# Reading the interface between a minibinder and a NIPSNAP protein

The starting design was a 94-residue helical minibinder that laid its second and third helices against a helical face of a NIPSNAP family protein from Rhodobacterales. All structures and effects described here came from a computational model and remain unverified predictions.

Starting design: MSKDKLTKSMKKAYRELLKIIDENEDELGEESFYNKVFLDLLVKIFEIYRENKDNEKVKKIKKAMKEVLFASDVDERIKKLEELLDAMKEVIKN

Target: MLTCIIQYQIAHHKRAQFQTYARMWGEAIPRNGAELRGYFAPHEGSATLGYGIYDIPSLAEYEAYRARLAQDPLARAAFDLARDEQLLIREDRTFLHRIDRA

Structure prediction before any mutation:
């Protein structure tokens, strides 16, 4: 099981657009087979730092997931919205494995 | 014909939007409305746009849909929904 953490730097004055973007992913991620842990917008500290976090079984499943996203009209709409609104300055993905507790 | 396909697709989307609004009148101010009930309509409109990128009426519809999504409060969102319906009717009437 892997956890994907997406760190976003949101463009100034694009918080409403980011909220819409996050809601679209809130539907698209689970229906394409990843387990959404949540989307998180700035509250205190950084005004532009946001996160999207989901679990996926493996990098092989991540590749298959990306192929399914490419065919999902909602995911396509989310990509179009980000481009149209120029809402993201930066987007970084990190894939982490869980350290099991005893 | 491409124009006939556009008119049929938009008429279906328009009727679906009217049904959604009628069935969810008390929820038009709630974010859950837009996340669950509205998403399928949103996708349909964006797909129509992708097949009709050069059509100015379809461009207006895409812009109106984004304004519904970006509205800052319930009163503005309802007003933007009305504008979206009007823009869709312009495609259907032609």
């Amino acid at each position: 099981m892997l956890t994907c953490i997406i760190q976003y730097q949101i463009a100034h004055h694009k918080r409403a657009q980011f909220q819409t973007y996050a809601r679209m992913w809130g539907e698209a991620i689970p229906r394409n087979g990843a387990e959404l842990r949540g989307y998180f917008a700035p509250h205190e500290g950084s005004a532009t730092l946001g996160y999207g976090i989901y679990d996926i079984p493996s990098l092989a499943e991540y590749e298959a997931y990306r192929a399914r996203l490419a065919q999902d009209p909602l995911a396509r709409a989310a990509f179009d919205l980000a481009r149209d609104e120029q809402l993201l300055i930066r987007e970084d993905r990190t894939f982490l494995h869980r350290i099991d507790r005893a | 014909m491409s124009k006939d396909k556009l008119t049929k697709s938009m008429k279906k989307a328009y009727r679906e939007l009217l049904k959604i609004i009628d069935e969810n009148e008390d929820e038009l101010g709630e974010e859950s409305f837009y996340n669950k009930v509205f998403l399928d309509l949103l996708v349909k409109i964006f797909e129509i746009y992708r097949e009709n990128k050069d059509n100015e009426k379809v461009k207006k519809i895409k812009k109106a849909m984004k304004e519904v999504l970006f509205a800052s409060d319930v009163d503005e969102r309802i007003k933007k929904l009305e504008e979206l319906l009007d823009a869709m009717k312009e495609v259907i009437k032609n």

Along binder helix 2, L39, L42, V43 and F46 rested against target E27, M24, P73, L74 and A77, while E47 and R50 reached target P73 and R76. From helix 3, K62 and K66 formed salt bridges to an acidic patch at target D84 and E85, with F70 nestled alongside. The binder loop carrying E31 and N35 met target R23.

Each mutant was built on and compared with the best design so far, called the baseline.

## Along helix 2

The first mutant carried K36P, replacing a helix 2 lysine that had no lasting contact with the target. After this substitution, the binder showed a loss in predicted affinity, and it could no longer be placed reliably on the target. Proline restricts the backbone and lacks an amide hydrogen, so it may have distorted the start of the helix.

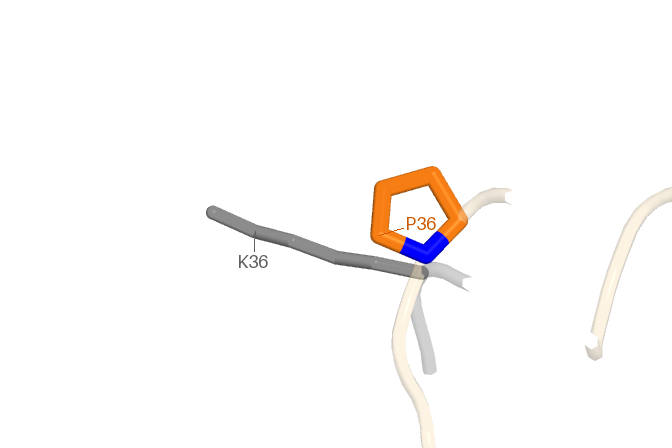
K36P is laid onto the earlier pose with the old side chain gray and the new one orange; target residues, blue in other close-ups, are too distant to be drawn. Dashes in these pictures mark polar contacts in a single prediction; some don't hold up in repeat predictions, and the text doesn't count them.

E47Q/R50Q neutralized two helix 2 residues: E47 lay against target P73, and R50 against the similarly charged target R76. Predicted affinity turned out lower, with no dependable binding arrangement. Relieving a like-charge pairing can help, but here the charges may have contributed more than they cost.

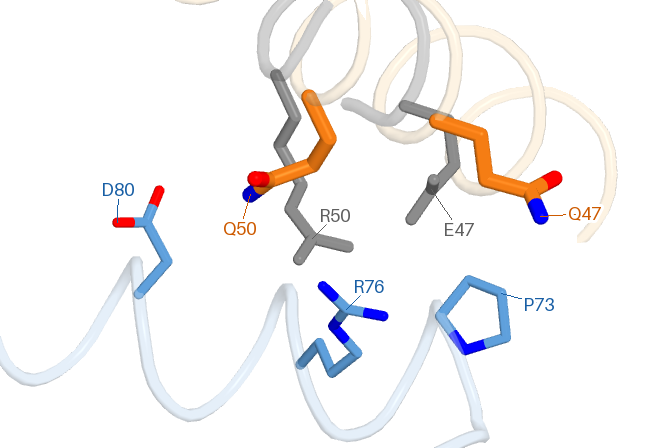
E47Q/R50Q is shown with target P73, R76 and D80.

## The aromatic residues and the acidic patch

K66R/F70Y altered helix 3, where K66 bridged to target D84 and E85, and F70 touched target Q17, T20, L81 and E85. The pair yielded a far looser binder in the model, without a well-defined pose. The bulkier charged group or the added hydroxyl may have fitted poorly, but their effects could not be separated.

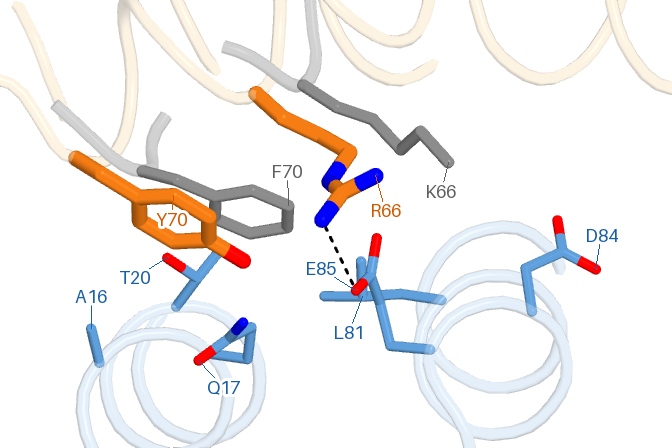
K66R/F70Y is shown with target A16, Q17, T20, L81, D84 and E85.

D40E/F46Y changed helix 2, where D40 grazed target R31 and F46 rested on target A77. The binder showed a gain in predicted affinity, and this mutant became the baseline. E40 held no consistent contact, whereas Y46 lay against target D80, L81 and D84 and hydrogen-bonded to D84. Tyrosine keeps an aromatic ring while offering a hydroxyl to a carboxylate, a plausible source of the gain, although neither substitution was tested alone.

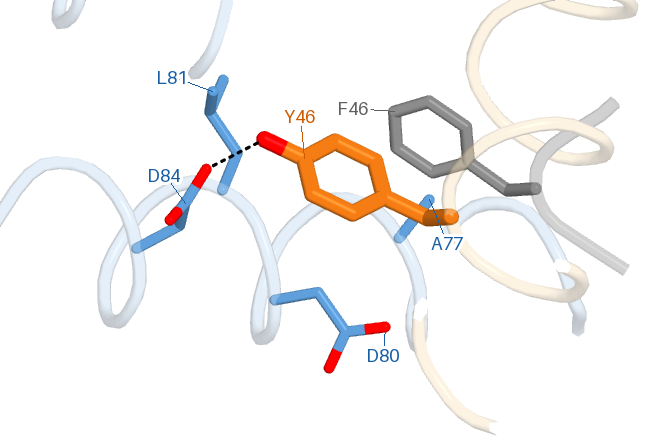
F46Y is shown with target A77, D80, L81 and D84.

Next came R50Q/F70Y. In the new baseline, binder R50 formed a salt bridge with target D80 while staying near R76, and binder F70 touched target A16 and Q17. Computed affinity turned out far lower, and the binder's placement became uncertain. Each substitution had already appeared in an unfavorable pair, so the lost charge, the more polar ring or both could have been responsible.

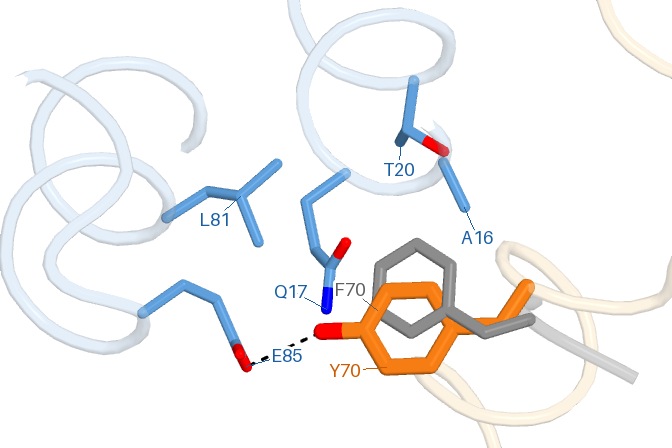
F70Y is shown with target A16, Q17, T20, L81 and E85.

## Helix 2 and the supporting helices

L84A shortened a leucine in binder helix 4 that had no regular contact with the target. It yielded a binder predicted to be tighter and was carried forward. A84 also stayed off the target, but binder E47 gained a salt bridge to target R76, and binder E40 approached the like-charged target E27. Binder L42 and F70 lost their packing against target M24 and A16, respectively. The smaller side chain may have let the helices settle differently, though these mixed changes did not clearly explain the gain.

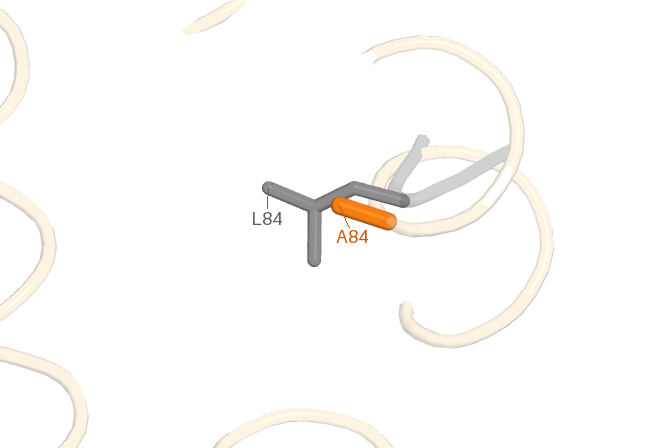
Binder L84A is shown with no target residue near enough to draw.

K36P/V43A combined the proline at the noncontacting K36 with a trimming of V43, which sat against target P73, L74 and A77. The binder showed a loss in modelled affinity relative to the baseline. P36 brushed target E27, and A43 retained only target P73. Binder S32 and Y34 replaced N35 at target R23, binder E40 bridged to target R31, and binder E47 slipped off target P73. Proline had been unfavorable alone, making it the likelier cause.

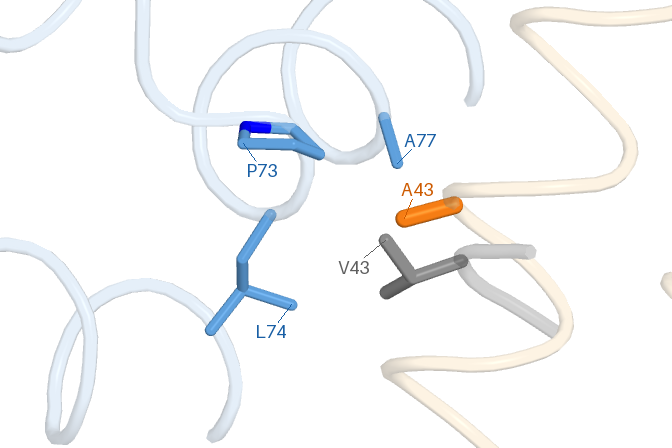
V43A is shown with target P73, L74 and A77.

E25K reversed a charge in binder helix 1, at a position without a stable target contact. Predicted affinity turned out higher, and K25 joined the baseline. The lysine found no steady partner on the target either, so contacts did not explain the result. A longer-range electrostatic effect was one possibility.

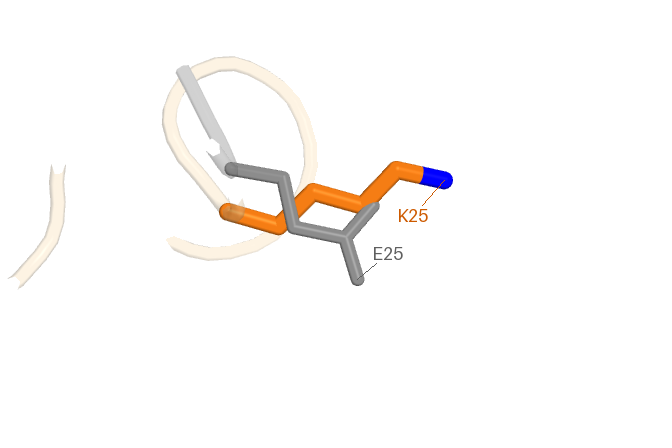
Binder E25K is shown with no target residue near enough to draw.

## Around target D80, D84 and E85

Y46K/F70L replaced two aromatic residues. Binder Y46 had touched target A77, D80 and L81 and hydrogen-bonded to D84, while binder F70 had covered target Q17, T20, L81 and E85. The pair yielded a far looser binder in the prediction, and the pose shifted. K46 formed a salt bridge with target D80, and L70 reached only target Q17. Binder L39, L42 and L69 picked up contacts, while V43 and E47 lost some. The new salt bridge apparently could not make up for the broad packing of the rings and the hydrogen bond.

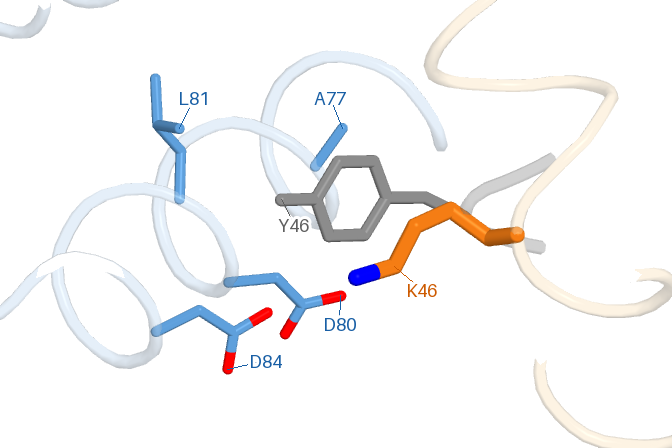
Y46K is shown with target A77, D80, L81 and D84.

K66E reversed the charge of the helix 3 lysine that paired with target D84 and E85. Afterward, the binder showed a large loss in predicted affinity. E66 sat near the similarly charged target E85, the binder moved, and its Y46 lost the hydrogen bond to target D84. New salt bridges to target R23 and R31 did not compensate. This lone substitution suggested that the acidic patch needed a positive partner.

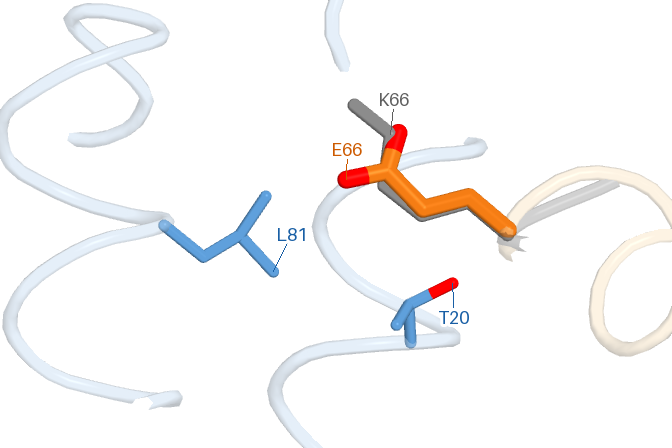
K66E is shown with target T20 and L81, with the old binder laid onto the new pose.

## The edges at target R23 and R76

N35D/R50T changed the binder loop residue lying against target R23 and the helix 2 arginine lying against target R76. Modelled affinity turned out far lower, and no reliable pose emerged. Charge alone would have favored both substitutions, so side-chain shape or local backbone structure may have mattered more.

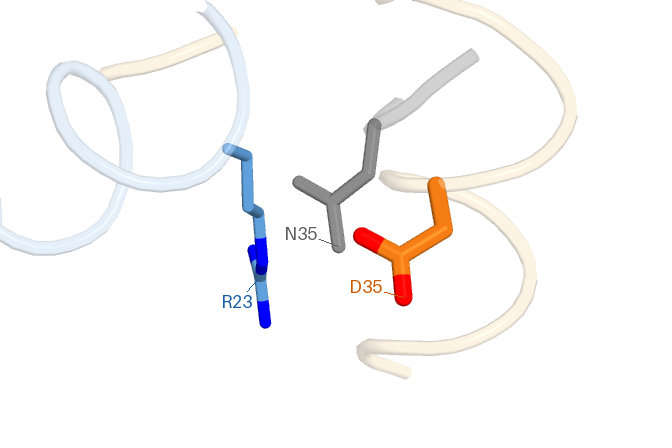
N35D is shown with target R23.

E47Y/R50D replaced E47, which touched target P73 and bridged to R76, and made the neighboring R50, also against target R76, acidic. The pair yielded a binder expected to be far looser, again with no settled position. The aspartate apparently could not stand in for the glutamate's salt bridge. Every mutant lacking R50 had fared poorly, though each had carried a second substitution.

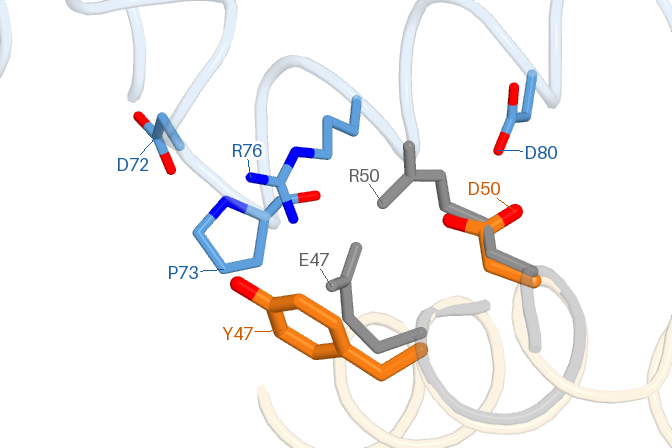
E47Y/R50D is laid onto the earlier pose, with target D72, P73, R76 and D80.

## The nonpolar surface at target M24, P73 and L74

L39G removed the helix 2 side chain that rested on target M24. The binder showed a large loss in computed affinity and had no trustworthy placement. Glycine offers almost no hydrophobic surface and favors helices poorly, so both the contact and the helix probably suffered.

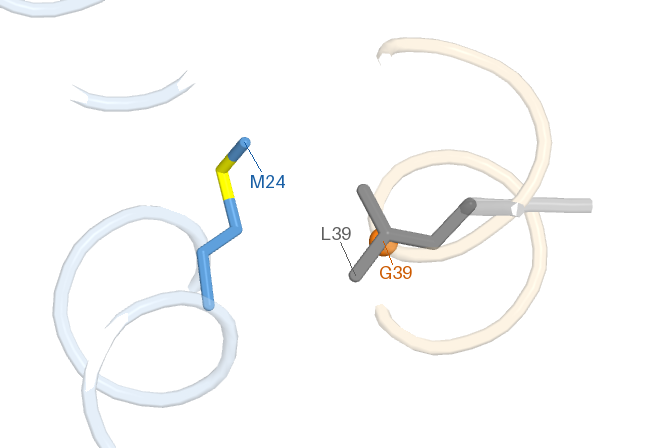
L39G is shown with target M24.

E31D/V43A shortened binder loop residue E31, by then without a persistent target contact, and V43, which touched target P73, L74 and A77. Predicted affinity turned out higher, and both substitutions were kept. D31 made no steady contact, while A43 still met target P73 and L74. Binder Y34 and L39 took over from N35 at target R23, and binder K36 reached target E27. Alanine may have let helix 2 sit more comfortably, but the credit could not be divided. V43A had lost alongside K36P, showing how a pair can obscure an acceptable substitution.

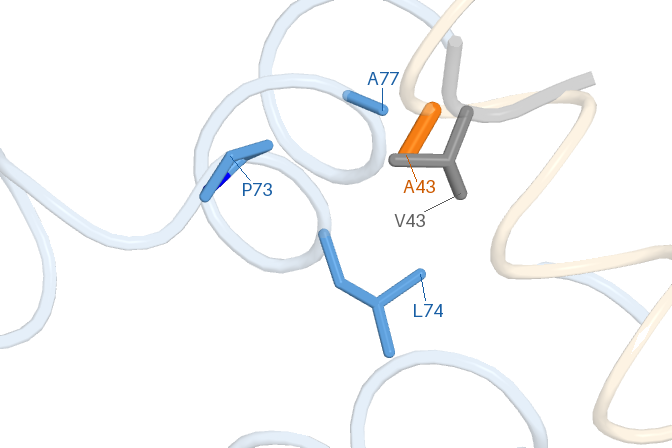
V43A is shown beside target P73, L74 and A77.

## The periphery and helix 4

S72Q lengthened a residue in the loop after binder helix 3 that had no regular target contact. It yielded a binder predicted to be about equivalent to the baseline and was not kept. Q72 only skimmed target A16, probably too lightly to matter.

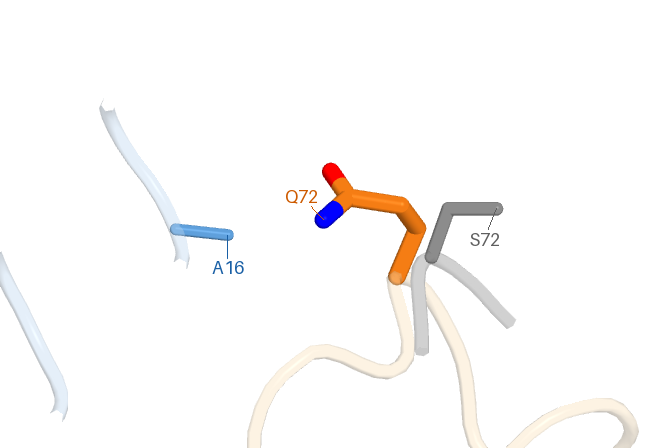
S72Q is shown with target A16.

E76A/R77K changed two residues of binder helix 4, neither in sustained contact with the target. The binder showed a large loss in predicted affinity. The new residues also stayed off the target, but binder F70 lost its packing against target T20, L81 and E85. This part of helix 4 may have helped position the ring indirectly.

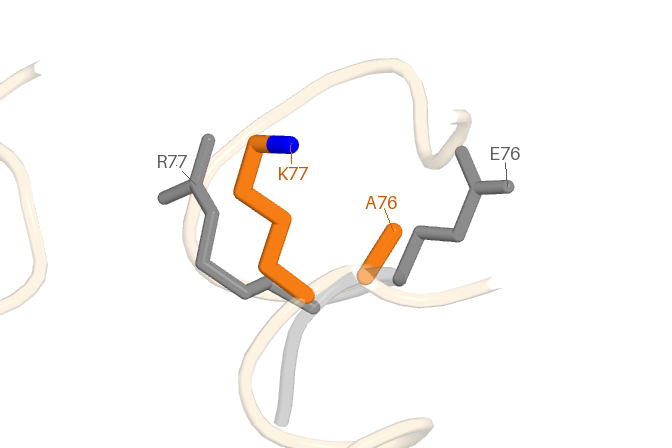
Binder E76A/R77K is shown with the old binder laid onto the new pose and no target residue near enough to draw.

L42G/I78V reduced L42 in helix 2, which only grazed target M24, and I78 in helix 4, which had no lasting target contact. Computed affinity turned out far lower, with no convincing pose. So little direct contact was at stake that a weakened helix or binder core seemed the likelier explanation.

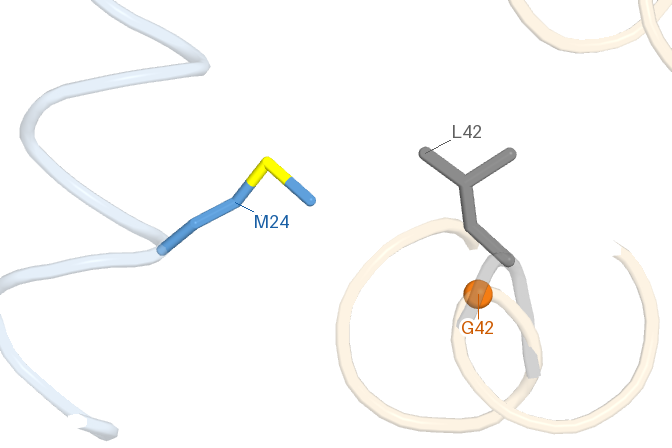
L42G is laid onto the earlier pose, with target M24.

## The interface as a whole

The best design carried E25K/E31D/D40E/V43A/F46Y/L84A. It was predicted to bind far better than the starting design, with a confidently modelled interface.

Final design: MSKDKLTKSMKKAYRELLKIIDENKDELGEDSFYNKVFLELLAKIYEIYRENKDNEKVKKIKKAMKEVLFASDVDERIKKLEEALDAMKEVIKN

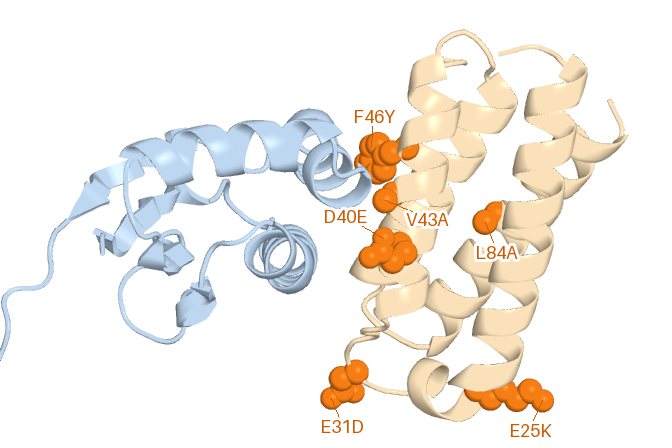
The final complex is shown with the target pale blue, the binder pale orange and the side chains that differ from the start as orange spheres.

The predictions favored aromatic packing beside complementary charges. Binder Y46 lay over target A77, D80 and L81 and hydrogen-bonded to D84, while binder F70 covered target A16, Q17, T20, L81 and E85. Positive residues at binder positions 50, 62 and 66 met target D80, D84 and E85, and glutamates at 40 and 47 paired with target R31 and R76.

Elsewhere, the favored design placed a leucine at 39 against target R23 and M24, while an alanine at 43 sufficed against target P73 and L74. Binder Y34 and K36 covered the edge at target R23 and E27, and binder L69 touched target T20.

The predictions most directly disfavored an acid at binder position 66, glycine at 39 and proline at 36. Paired substitutions also cautioned against lysine at 46, glycine at 42, tyrosine or leucine at 70, and replacing E47 or R50. Away from the interface, they favored binder K25 and A84, and leaving the binder's E76 and R77 pair intact.